# Side-chain replacements in an antibody Fv against ribosomal protein L14e

The starting design is an antibody Fv with no reliably modelled position on its target, the 50S ribosomal protein L14e from Methanobacteriaceae. All structures and binding outcomes here come from computation, not measurement.

Target: MPAIEKGRVCVKIAGRETGKKCVIVDVIDENFVEIVGNEVKNKRCNIKHLEPVDKTVEVSDDIEAVKEALANL

Starting design: VH: EVQLVESGGGLVQPGGSLRLSCAASGFTISSFRMHWVRQAPGKGLEWVASILVYSGRTSYADSVKGRFTISADTSKNTAYLQMNSLRAEDTAVYYCARLNTGPPVSPTRPSRSYWGQGTLVTVSS VL: DIQMTQSPSSLSASVGDRVTITCRASQSISSDRLAWYQQKPGKAPKLLIYSASSLASGVPSRFSGSRSGTDFTLTISSLQPEDFATYYCQQSQDGSPITFGQGTKVELK

Computed backbone of the complex, before any changes:
């Protein structure tokens, strides 16, 4: 199982955004992460609502660059 | 053209407070992590605080935790540093910056850093 | 926290000299998280090298960066008059506070 870490590509598996891709941009604690995605509005996400994918992207200070990288996967 | 303009520096007594502003133009801060970096006279660079404006997540150097608060107002495209309980060792030029903290993730978004001109904070009796 | 120990703290050199500045990380960091800055008196720092070895936009090719283990090196192959300045390394490893080296002042001999 891929690690929950900054840069991890995930798919949301709960809520209205189920099926949408995102990237972890910060690990808050053992239960929550911050995410960014092109079709994802919620920024804070419970790890249990994410399925990590065996892919990573680089996370920089530029969130739009992260969104571009995700879109190109 | 990206510009960062700091303001709010000045002379303050120990124990006092000061609020620095960093007005950004040429980009929208809501998409970036913003930083404050300081430099005491004749000394090197010291990172102070960061905010990922997208999420509001903050981080601080140990030397300022509990005393300084970084924030952002996206409607004004401005970052702030609230400095409380100031000490003589806080005397420095304070820079607002977008730092390069990783490789470019896209060919159309090259790695760059942008710094303001700095604002001087002097903590002295 | 990750300390960046920079050496030398200062050096004197002539135009045309090869200059080497070293920055040692107190623990392993990714090359992608290491940058070099140039700062002239009264000015904000300017990015020279990102990702340990990549030149920033507009930076002359006489500047280069390299890595050996936890040692990162900035080299100026042929020093020019505009290169007299103070140089800093910066690390931004995930999970740690950002830290800078203490600086290396390059002065005209």
């Amino acid at each position: 199982m891929p690690a929950i870490e900054k840069g991890r590509v995930c798919v949301k598996i709960a809520g209205r955004e189920t099926g949408k891709k995102c990237v972890i941009v910060d690990v808050i604690d053992e239960n929550f992460v911050e995410i960014v995605g092109n079709e994802v509005k919620n920024k804070r996400c419970n790890i249990k609502h994410l399925e990590p994918v065996d892919k990573t992207v680089e996370v920089s200070d530029d969130i739009e660059a992260v969104k571009e990288a995700l879109a190109n996967l | 053209e990206v510009q960062l303009v700091e303001s709010g520096g000045g002379l303050v007594q120990p124990g006092g407070s000061l609020r620095l502003s960093c007005a950004a133009s040429g980009f929208t801060i809501s998409s970036f992590r913003m930083h404050w970096v300081r430099q005491a006279p004749g000394k090197g660079l010291e990172w102070v605080a960061s905010i990922l404006v997208y999420s509001g997540r903050t981080s601080y150097a140990d030397s300022v935790k509990g005393r300084f608060t970084i924030s952002a107002d996206t409607s004004k495209n401005t970052a702030y540093l609230q400095m409380n309980s100031l000490r003589a060792e806080d005397t420095a030029v304070y820079y607002c910056a977008r730092l390069n903290t990783g490789p470019p993730v896209s060919p159309t978004r090259p790695s760059r850093s942008y710094w303001g001109q700095g604002t001087l904070v002097t903590v002295s009796s | 926290d990750i300390q960046m120990t920079q050496s030398p703290s200062s050096l004197s050199a002539s135009v045309g000299d090869r200059v080497t500045i070293t920055c040692r990380a107190s623990q392993s960091i990714s090359s992608d998280r290491l940058a070099w800055y140039q700062q002239k008196p009264g000015k904000a720092p300017k990015l020279l090298i990102y990702s340990a070895s990549s030149l920033a936009s507009g930076v002359p090719s006489r500047f280069s960066g390299s890595r050996s283990g936890t040692d990162f090196t900035l080299t100026i192959s042929s020093l020019q008059p505009e290169d007299f300045a103070t140089y800093y390394c910066q690390q931004s490893q995930d999970g740690s506070p950002i830290t800078f080296g203490q600086g290396t002042k390059v002065e005209l001999k």

Numbering is sequential along each chain. Each variant is compared with the working design, the best so far.

## Heavy-chain R33K, S106T and R109Y

R33K lies in CDR-H1, and S106T and R109Y in CDR-H3. Without a settled pose, the original residues have no assignable partners. The variant is predicted to bind worse and is set aside. Its placement is also uncertain, so contacts cannot explain the decline.

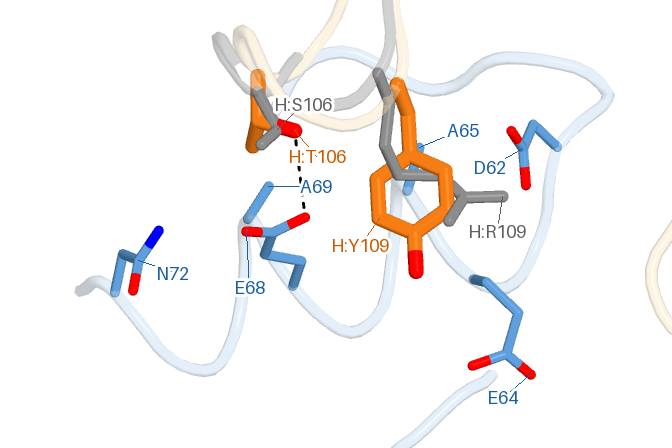
Heavy-chain R109Y and S106T with target Asp62, Glu64 and Glu68, showing old side chains in gray, new ones in orange and target residues in blue. Here and below, any dashes link polar atoms that lie close in one sampled model; some don't hold up in repeat predictions, and the text doesn't count them.

## Heavy-chain V53K, S55N and R57S

These replacements move a positive charge within CDR-H2, whose contacts are still unknown. Predicted affinity falls. No dependable pose emerges to suggest why, and the starting design stays.

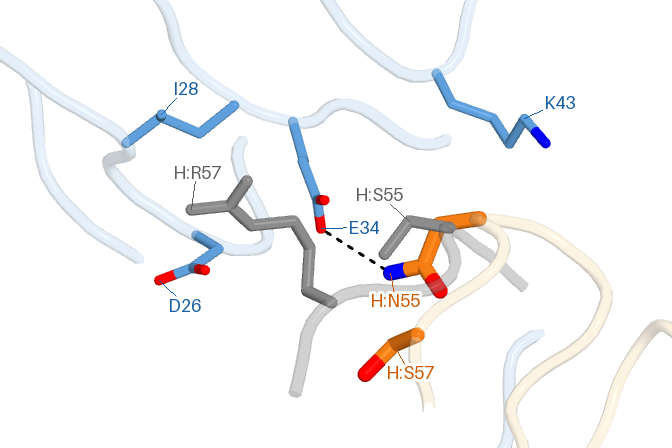
Heavy-chain S55N and R57S with target Asp26, Glu34 and Lys43.

## Heavy-chain L52S, Y54D and S55K

This variant makes the same unplaced loop more polar, removing a leucine and an aromatic ring. It shows poorer predicted binding and is dropped. Its position is again too uncertain to interpret.

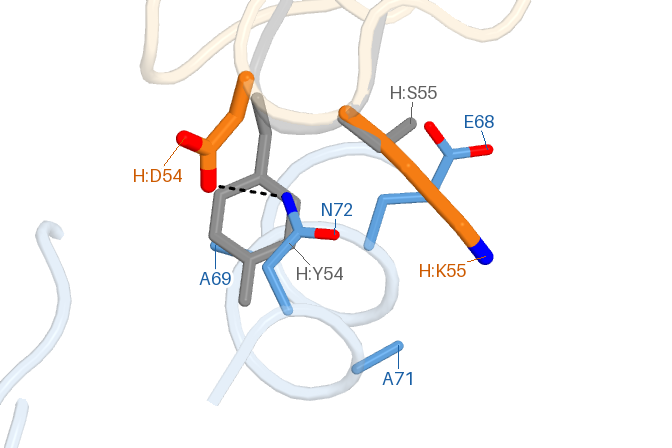
Heavy-chain Y54D and S55K with target Glu68, Ala69 and Asn72, the old binder superimposed on the new pose.

## Heavy-chain S55F and light-chain D94E

S55F puts an aromatic ring in CDR-H2, and D94E lengthens an acidic side chain in CDR-L3. Neither original residue has known partners. The binder's modelled hold becomes far stronger, and this variant becomes the working design.

A defined pose now appears. Heavy-chain Phe55 packs against target Val25, Glu34 and Val36, all in strands, and against Lys43 in a loop. Light-chain Glu94 forms a salt bridge with target Lys6. The ring plausibly anchors the binder by covering the valines and the aliphatic parts of the charged side chains, although this variant cannot separate the replacements' effects.

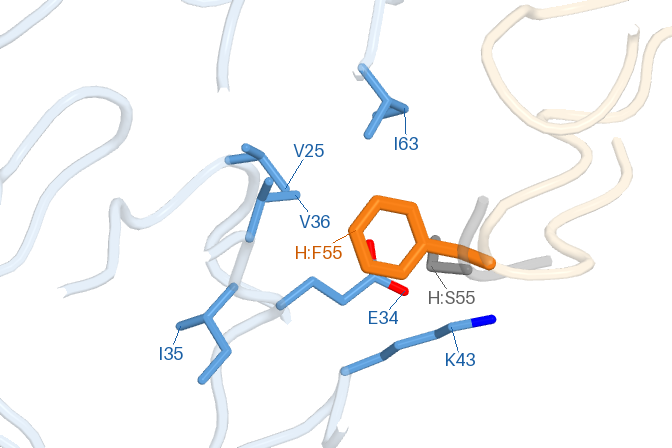
Heavy-chain S55F with target Val25, Glu34, Val36 and Lys43.

## Heavy-chain F55N and T108R

F55N removes the ring from the valine patch, while T108R enlarges a CDR-H3 residue that only grazes target Glu68. The affinity prediction drops sharply, and neither is kept. The pose becomes uncertain, possibly because asparagine cannot cover the nonpolar surface, though the arginine may contribute.

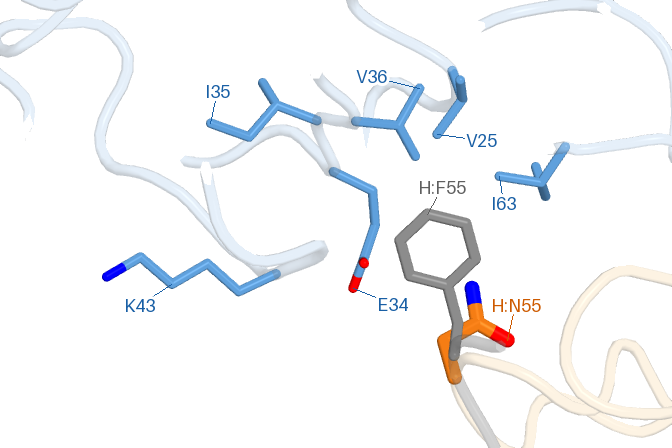
Heavy-chain F55N with target Val25, Glu34, Val36 and Lys43.

## Heavy-chain F55K

Here lysine alone replaces the ring lying against target Val25, Glu34, Val36 and Lys43. The variant is predicted to bind far worse, and the defined pose disappears. This isolates heavy-chain Phe55, which is retained, as important: a flexible, charged side chain apparently cannot supply its broad nonpolar face.

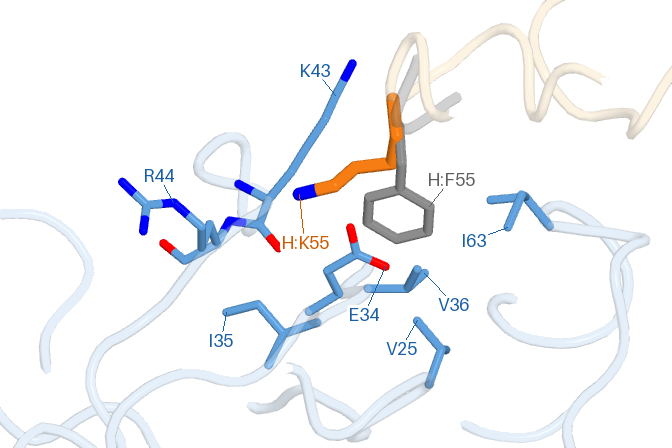
Heavy-chain F55K with target Val25, Glu34, Val36 and Lys43, the variant superimposed on the earlier design's pose.

## Heavy-chain F32N and R109N, light-chain E94Q

Heavy-chain Phe32, in CDR-H1, rests on target Asp62. Heavy-chain Arg109 forms a salt bridge with that aspartate and packs against it and the helix residues Glu64 and Ala65. Light-chain Glu94 pairs with target Lys6. With amides at all three positions, predicted affinity falls steeply, and the variant is discarded.

The new side chains only brush the target. Lost packing and charge pairing probably outweigh gains elsewhere, including a salt bridge from heavy-chain Arg98 to target Asp62.

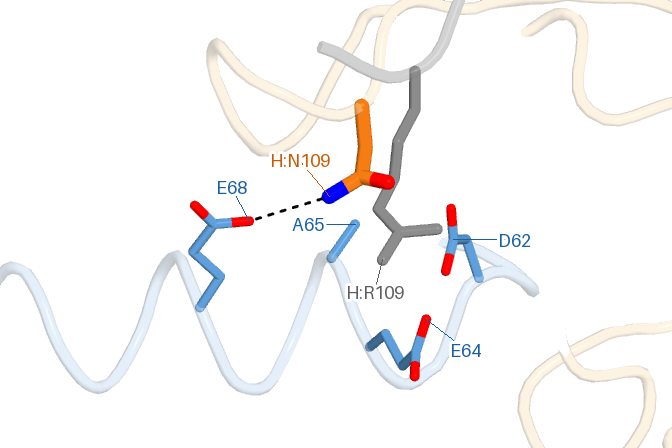
Heavy-chain R109N with target Asp62, Glu64 and Ala65.

## Heavy-chain R33N and S106G

Heavy-chain Arg33 forms a salt bridge with Asp61 in a target loop, and heavy-chain Ser106 hydrogen-bonds to target Glu68. The variant shows poorer predicted binding and is not kept. The asparagine still touches and hydrogen-bonds to Asp61, but the glycine has no persistent partner. Losing either the charge or the hydroxyl could matter on this acidic surface.

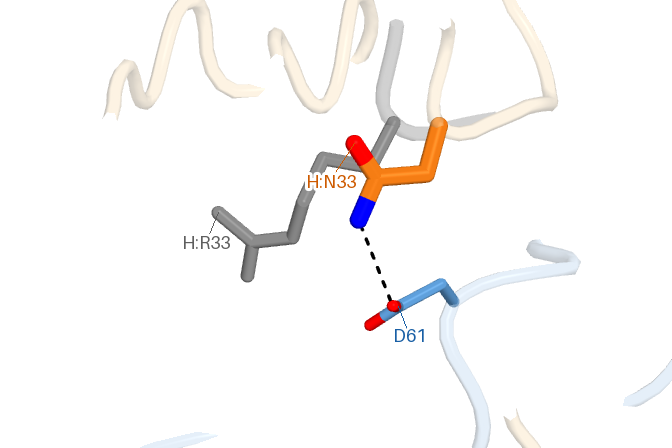
Heavy-chain R33N with target Asp61.

## Heavy-chain F32Y and R57I

F32Y adds a hydroxyl to the ring on target Asp62. R57I removes a CDR-H2 arginine that forms salt bridges with target Asp26 and Glu34. The modelled hold is weaker, so the working design stands. Tyrosine preserves the packing, whereas isoleucine hardly reaches Glu34. The lost charge pairing is the likelier cause.

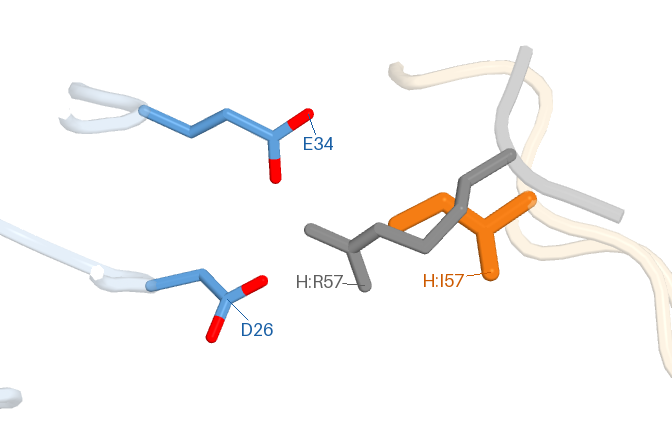
Heavy-chain R57I with target Asp26 and Glu34.

## Heavy-chain Y54R and T108S, light-chain R33E

Heavy-chain Tyr54 packs against target Lys43 and Ile63, with a backbone hydrogen bond to Lys43. Heavy-chain Thr108 grazes target Glu68, and light-chain Arg33, in CDR-L1, lies near the like-charged target Lys6. The affinity prediction goes down, and none of the replacements is adopted.

Heavy-chain Arg54 keeps the tyrosine's contacts and reaches target Val36, but approaches target Lys67, while heavy-chain Phe55 loses Val36. The serine hydrogen-bonds to Glu68, and the glutamate finds no lasting partner. Repulsion and disturbed ring packing may explain the decline.

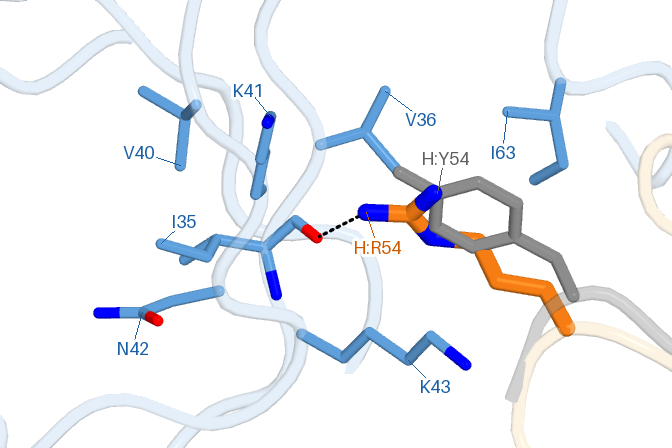
Heavy-chain Y54R with target Val36, Lys43 and Ile63.

## Heavy-chain Y54W and F55K

This variant changes both CDR-H2 rings, the tyrosine on target Lys43 and Ile63 and the phenylalanine on the valine patch. It is predicted to bind far worse and is set aside. Tryptophan covers target Val25, Val36, Asn42 and Ile63 but loses the backbone bond to Lys43. The new lysine forms salt bridges with target Asp26 and Glu34. As F55K is also costly alone, these contacts apparently cannot make up for the phenylalanine.

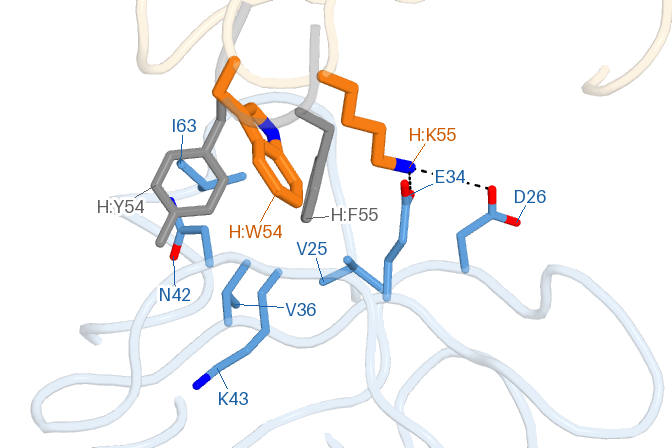
Heavy-chain Y54W and F55K with target Val25, Asp26, Glu34 and Val36.

## Heavy-chain F55W and S106D

F55W enlarges the ring on the valine patch, and S106D makes the hydrogen-bond partner of target Glu68 acidic. Predicted affinity falls sharply, no reliable pose remains, and the variant is dropped. Tryptophan may be too bulky, aspartate may repel Glu68, or both.

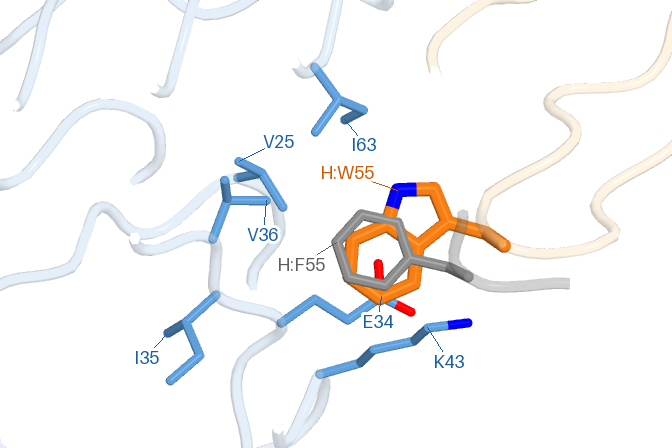
Heavy-chain F55W with target Val25, Glu34, Val36 and Lys43.

## Heavy-chain F55H

A smaller, polar ring replaces the phenylalanine against target Val25, Glu34, Val36 and Lys43. The variant shows poorer predicted binding, so phenylalanine stays. Histidine packs against Glu34 and Lys43, hydrogen-bonds to the backbone of target Ile35, and uses its own backbone to bond to target Arg44. It loses both valines, suggesting that nonpolar coverage is worth more here than added hydrogen bonds.

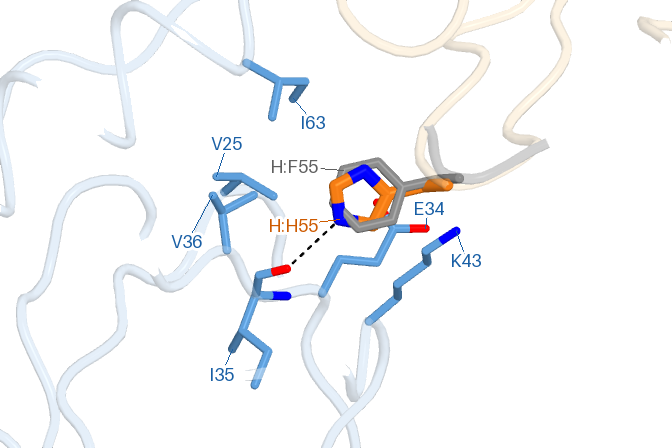
Heavy-chain F55H with target Val25, Glu34, Ile35 and Val36.

## Heavy-chain R57K

This replacement keeps the positive charge of an arginine that packs against target Asp26 and pairs with Asp26 and Glu34. The modelled hold is stronger, and the variant becomes the working design. Lysine preserves the salt bridges and shifts its packing to Glu34. Its slimmer end may fit better, although the contacts differ too little to settle the reason.

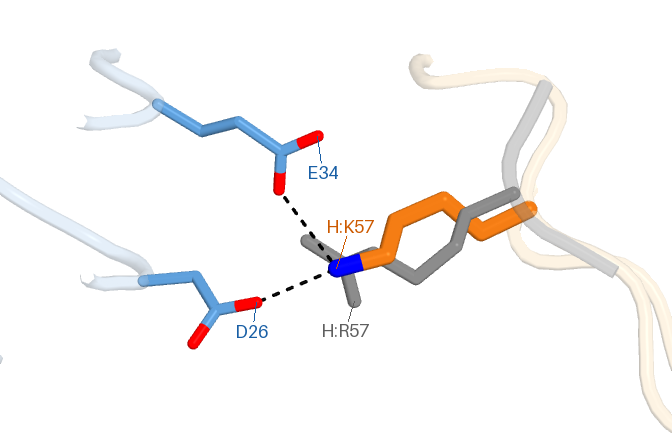
Heavy-chain R57K with target Asp26 and Glu34.

## Heavy-chain Y54Q and light-chain E94D

Heavy-chain Tyr54 now touches target Val36 as well as Lys43 and Ile63, and light-chain Glu94 still pairs with target Lys6. The affinity prediction drops steeply, and neither replacement is kept. The aspartate maintains the salt bridge, but the glutamine trades the tyrosine's packing and backbone bond for packing and a hydrogen bond with target Asn42. That exchange is the more probable cause.

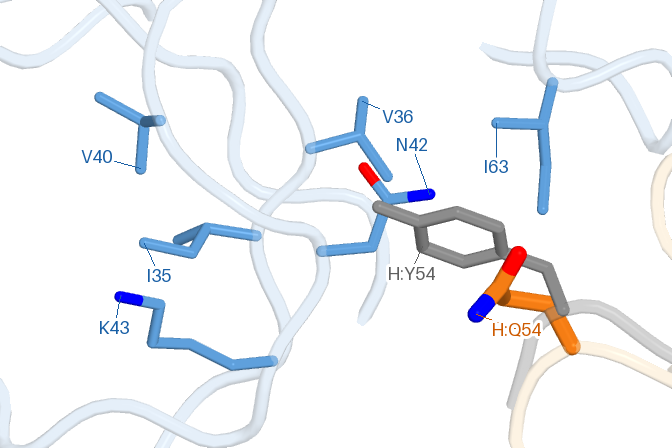
Heavy-chain Y54Q with target Val36, Asn42, Lys43 and Ile63.

## Heavy-chain T108S

T108S removes a methyl group from a residue in marginal contact with target Glu68. The variant is predicted to bind about the same, so threonine stays. Serine gains a hydrogen bond to Glu68, which perhaps offers little advantage over bonding to water.

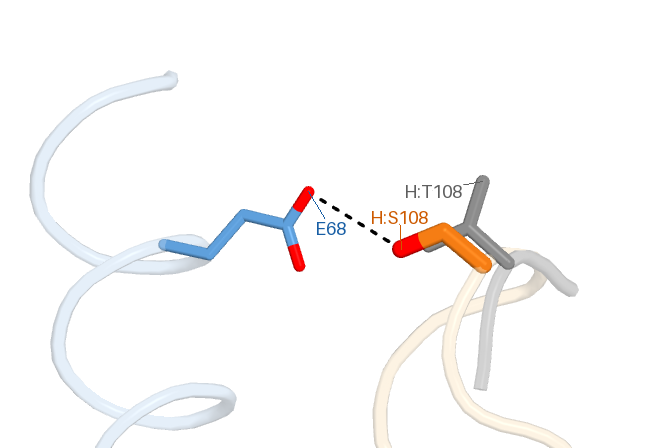
Heavy-chain T108S with target Glu68.

## Heavy-chain Y54F and P103S

Y54F removes the hydroxyl from the ring against target Val36, Lys43 and Ile63. P103S replaces a CDR-H3 proline with no persistent target contact. Predicted affinity falls sharply, the pose becomes uncertain, and the variant is discarded. The earlier contacts do not explain this. The proline may shape its loop, or the hydroxyl may have an unseen role.

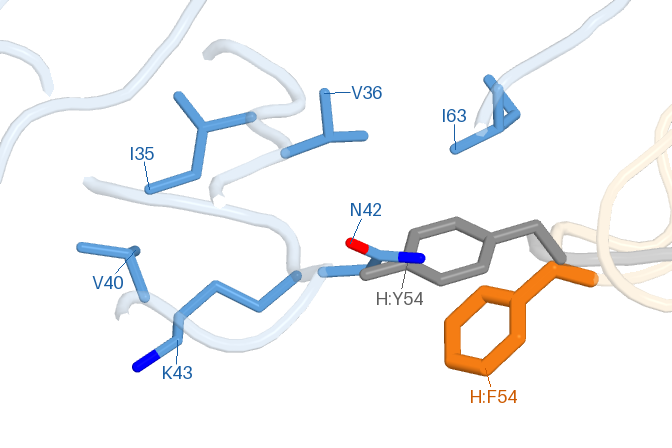
Heavy-chain Y54F with target Val36, Lys43 and Ile63.

## Heavy-chain F32Y, T108G and R109H

Heavy-chain Phe32 rests on target Asp62, and heavy-chain Thr108 grazes target Glu68. Heavy-chain Arg109 packs against target Asp62 and Ala65 and forms a salt bridge with Asp62. The variant shows better predicted binding, and all three replacements are carried forward.

Tyrosine stays on Asp62, and the glycine backbone hydrogen-bonds to Glu68. Histidine gives up the salt bridge but packs against Asp62, Glu64 and Ala65. Heavy-chain Val105 also gains target Val59 and Val66, and heavy-chain Ser106 bonds to the Ala65 backbone. CDR-H3 seems to settle closer to the helix, though no single replacement can be credited.

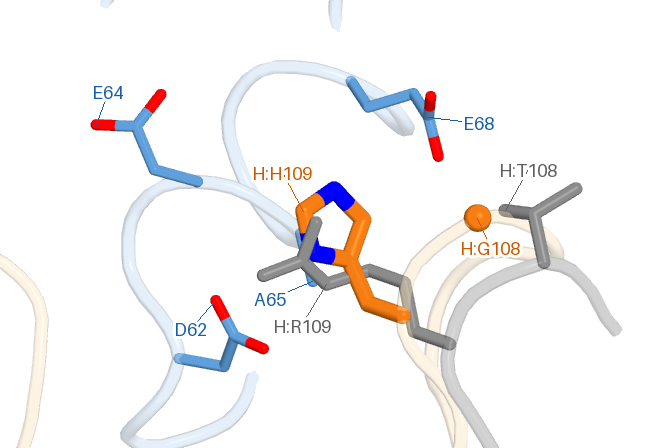
Heavy-chain R109H and T108G with target Asp62, Glu64, Ala65 and Glu68.

## The final design

The best design overall carries heavy-chain F32Y, S55F, R57K, T108G and R109H, with light-chain D94E. It has a confidently modelled interface and is predicted to bind far better than the starting design.

Final design: VH: EVQLVESGGGLVQPGGSLRLSCAASGFTISSYRMHWVRQAPGKGLEWVASILVYFGKTSYADSVKGRFTISADTSKNTAYLQMNSLRAEDTAVYYCARLNTGPPVSPGHPSRSYWGQGTLVTVSS VL: DIQMTQSPSSLSASVGDRVTITCRASQSISSDRLAWYQQKPGKAPKLLIYSASSLASGVPSRFSGSRSGTDFTLTISSLQPEDFATYYCQQSQEGSPITFGQGTKVELK

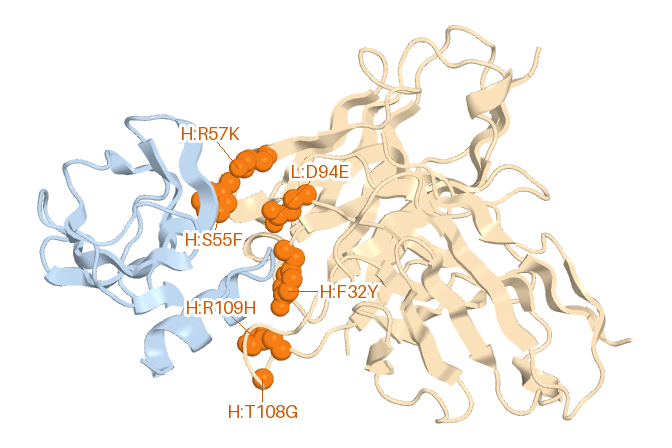
The final complex, with the target in pale blue, the binder in pale orange and side chains that differ from the start as orange spheres.

## What the target wants from a binder

The predictions favor a nonpolar ring over target Val25 and Val36, best supplied by heavy-chain Phe55. Beside it, they favor heavy-chain Tyr54 against target Lys43 and Ile63, although that position is never varied alone. They also favor complementary charges: lysine over arginine at heavy-chain 57 for target Asp26 and Glu34 and, less certainly, heavy-chain Arg33 for target Asp61 and an acidic light-chain 94 for target Lys6.

Along the target's acidic loop and helix, the favored combination is close packing from heavy-chain Tyr32, Val105 and His109, with hydrogen bonds from heavy-chain Ser31, Ser106 and the Gly108 backbone.

The predictions disfavor polar or charged side chains at heavy-chain 55. Variants that neutralize the paired charges, put an acid beside target Glu68 or remove heavy-chain Pro103 also fare worse, though always alongside other replacements. Extra hydrogen bonds or salt bridges do not appear to repay lost nonpolar packing on the valine patch.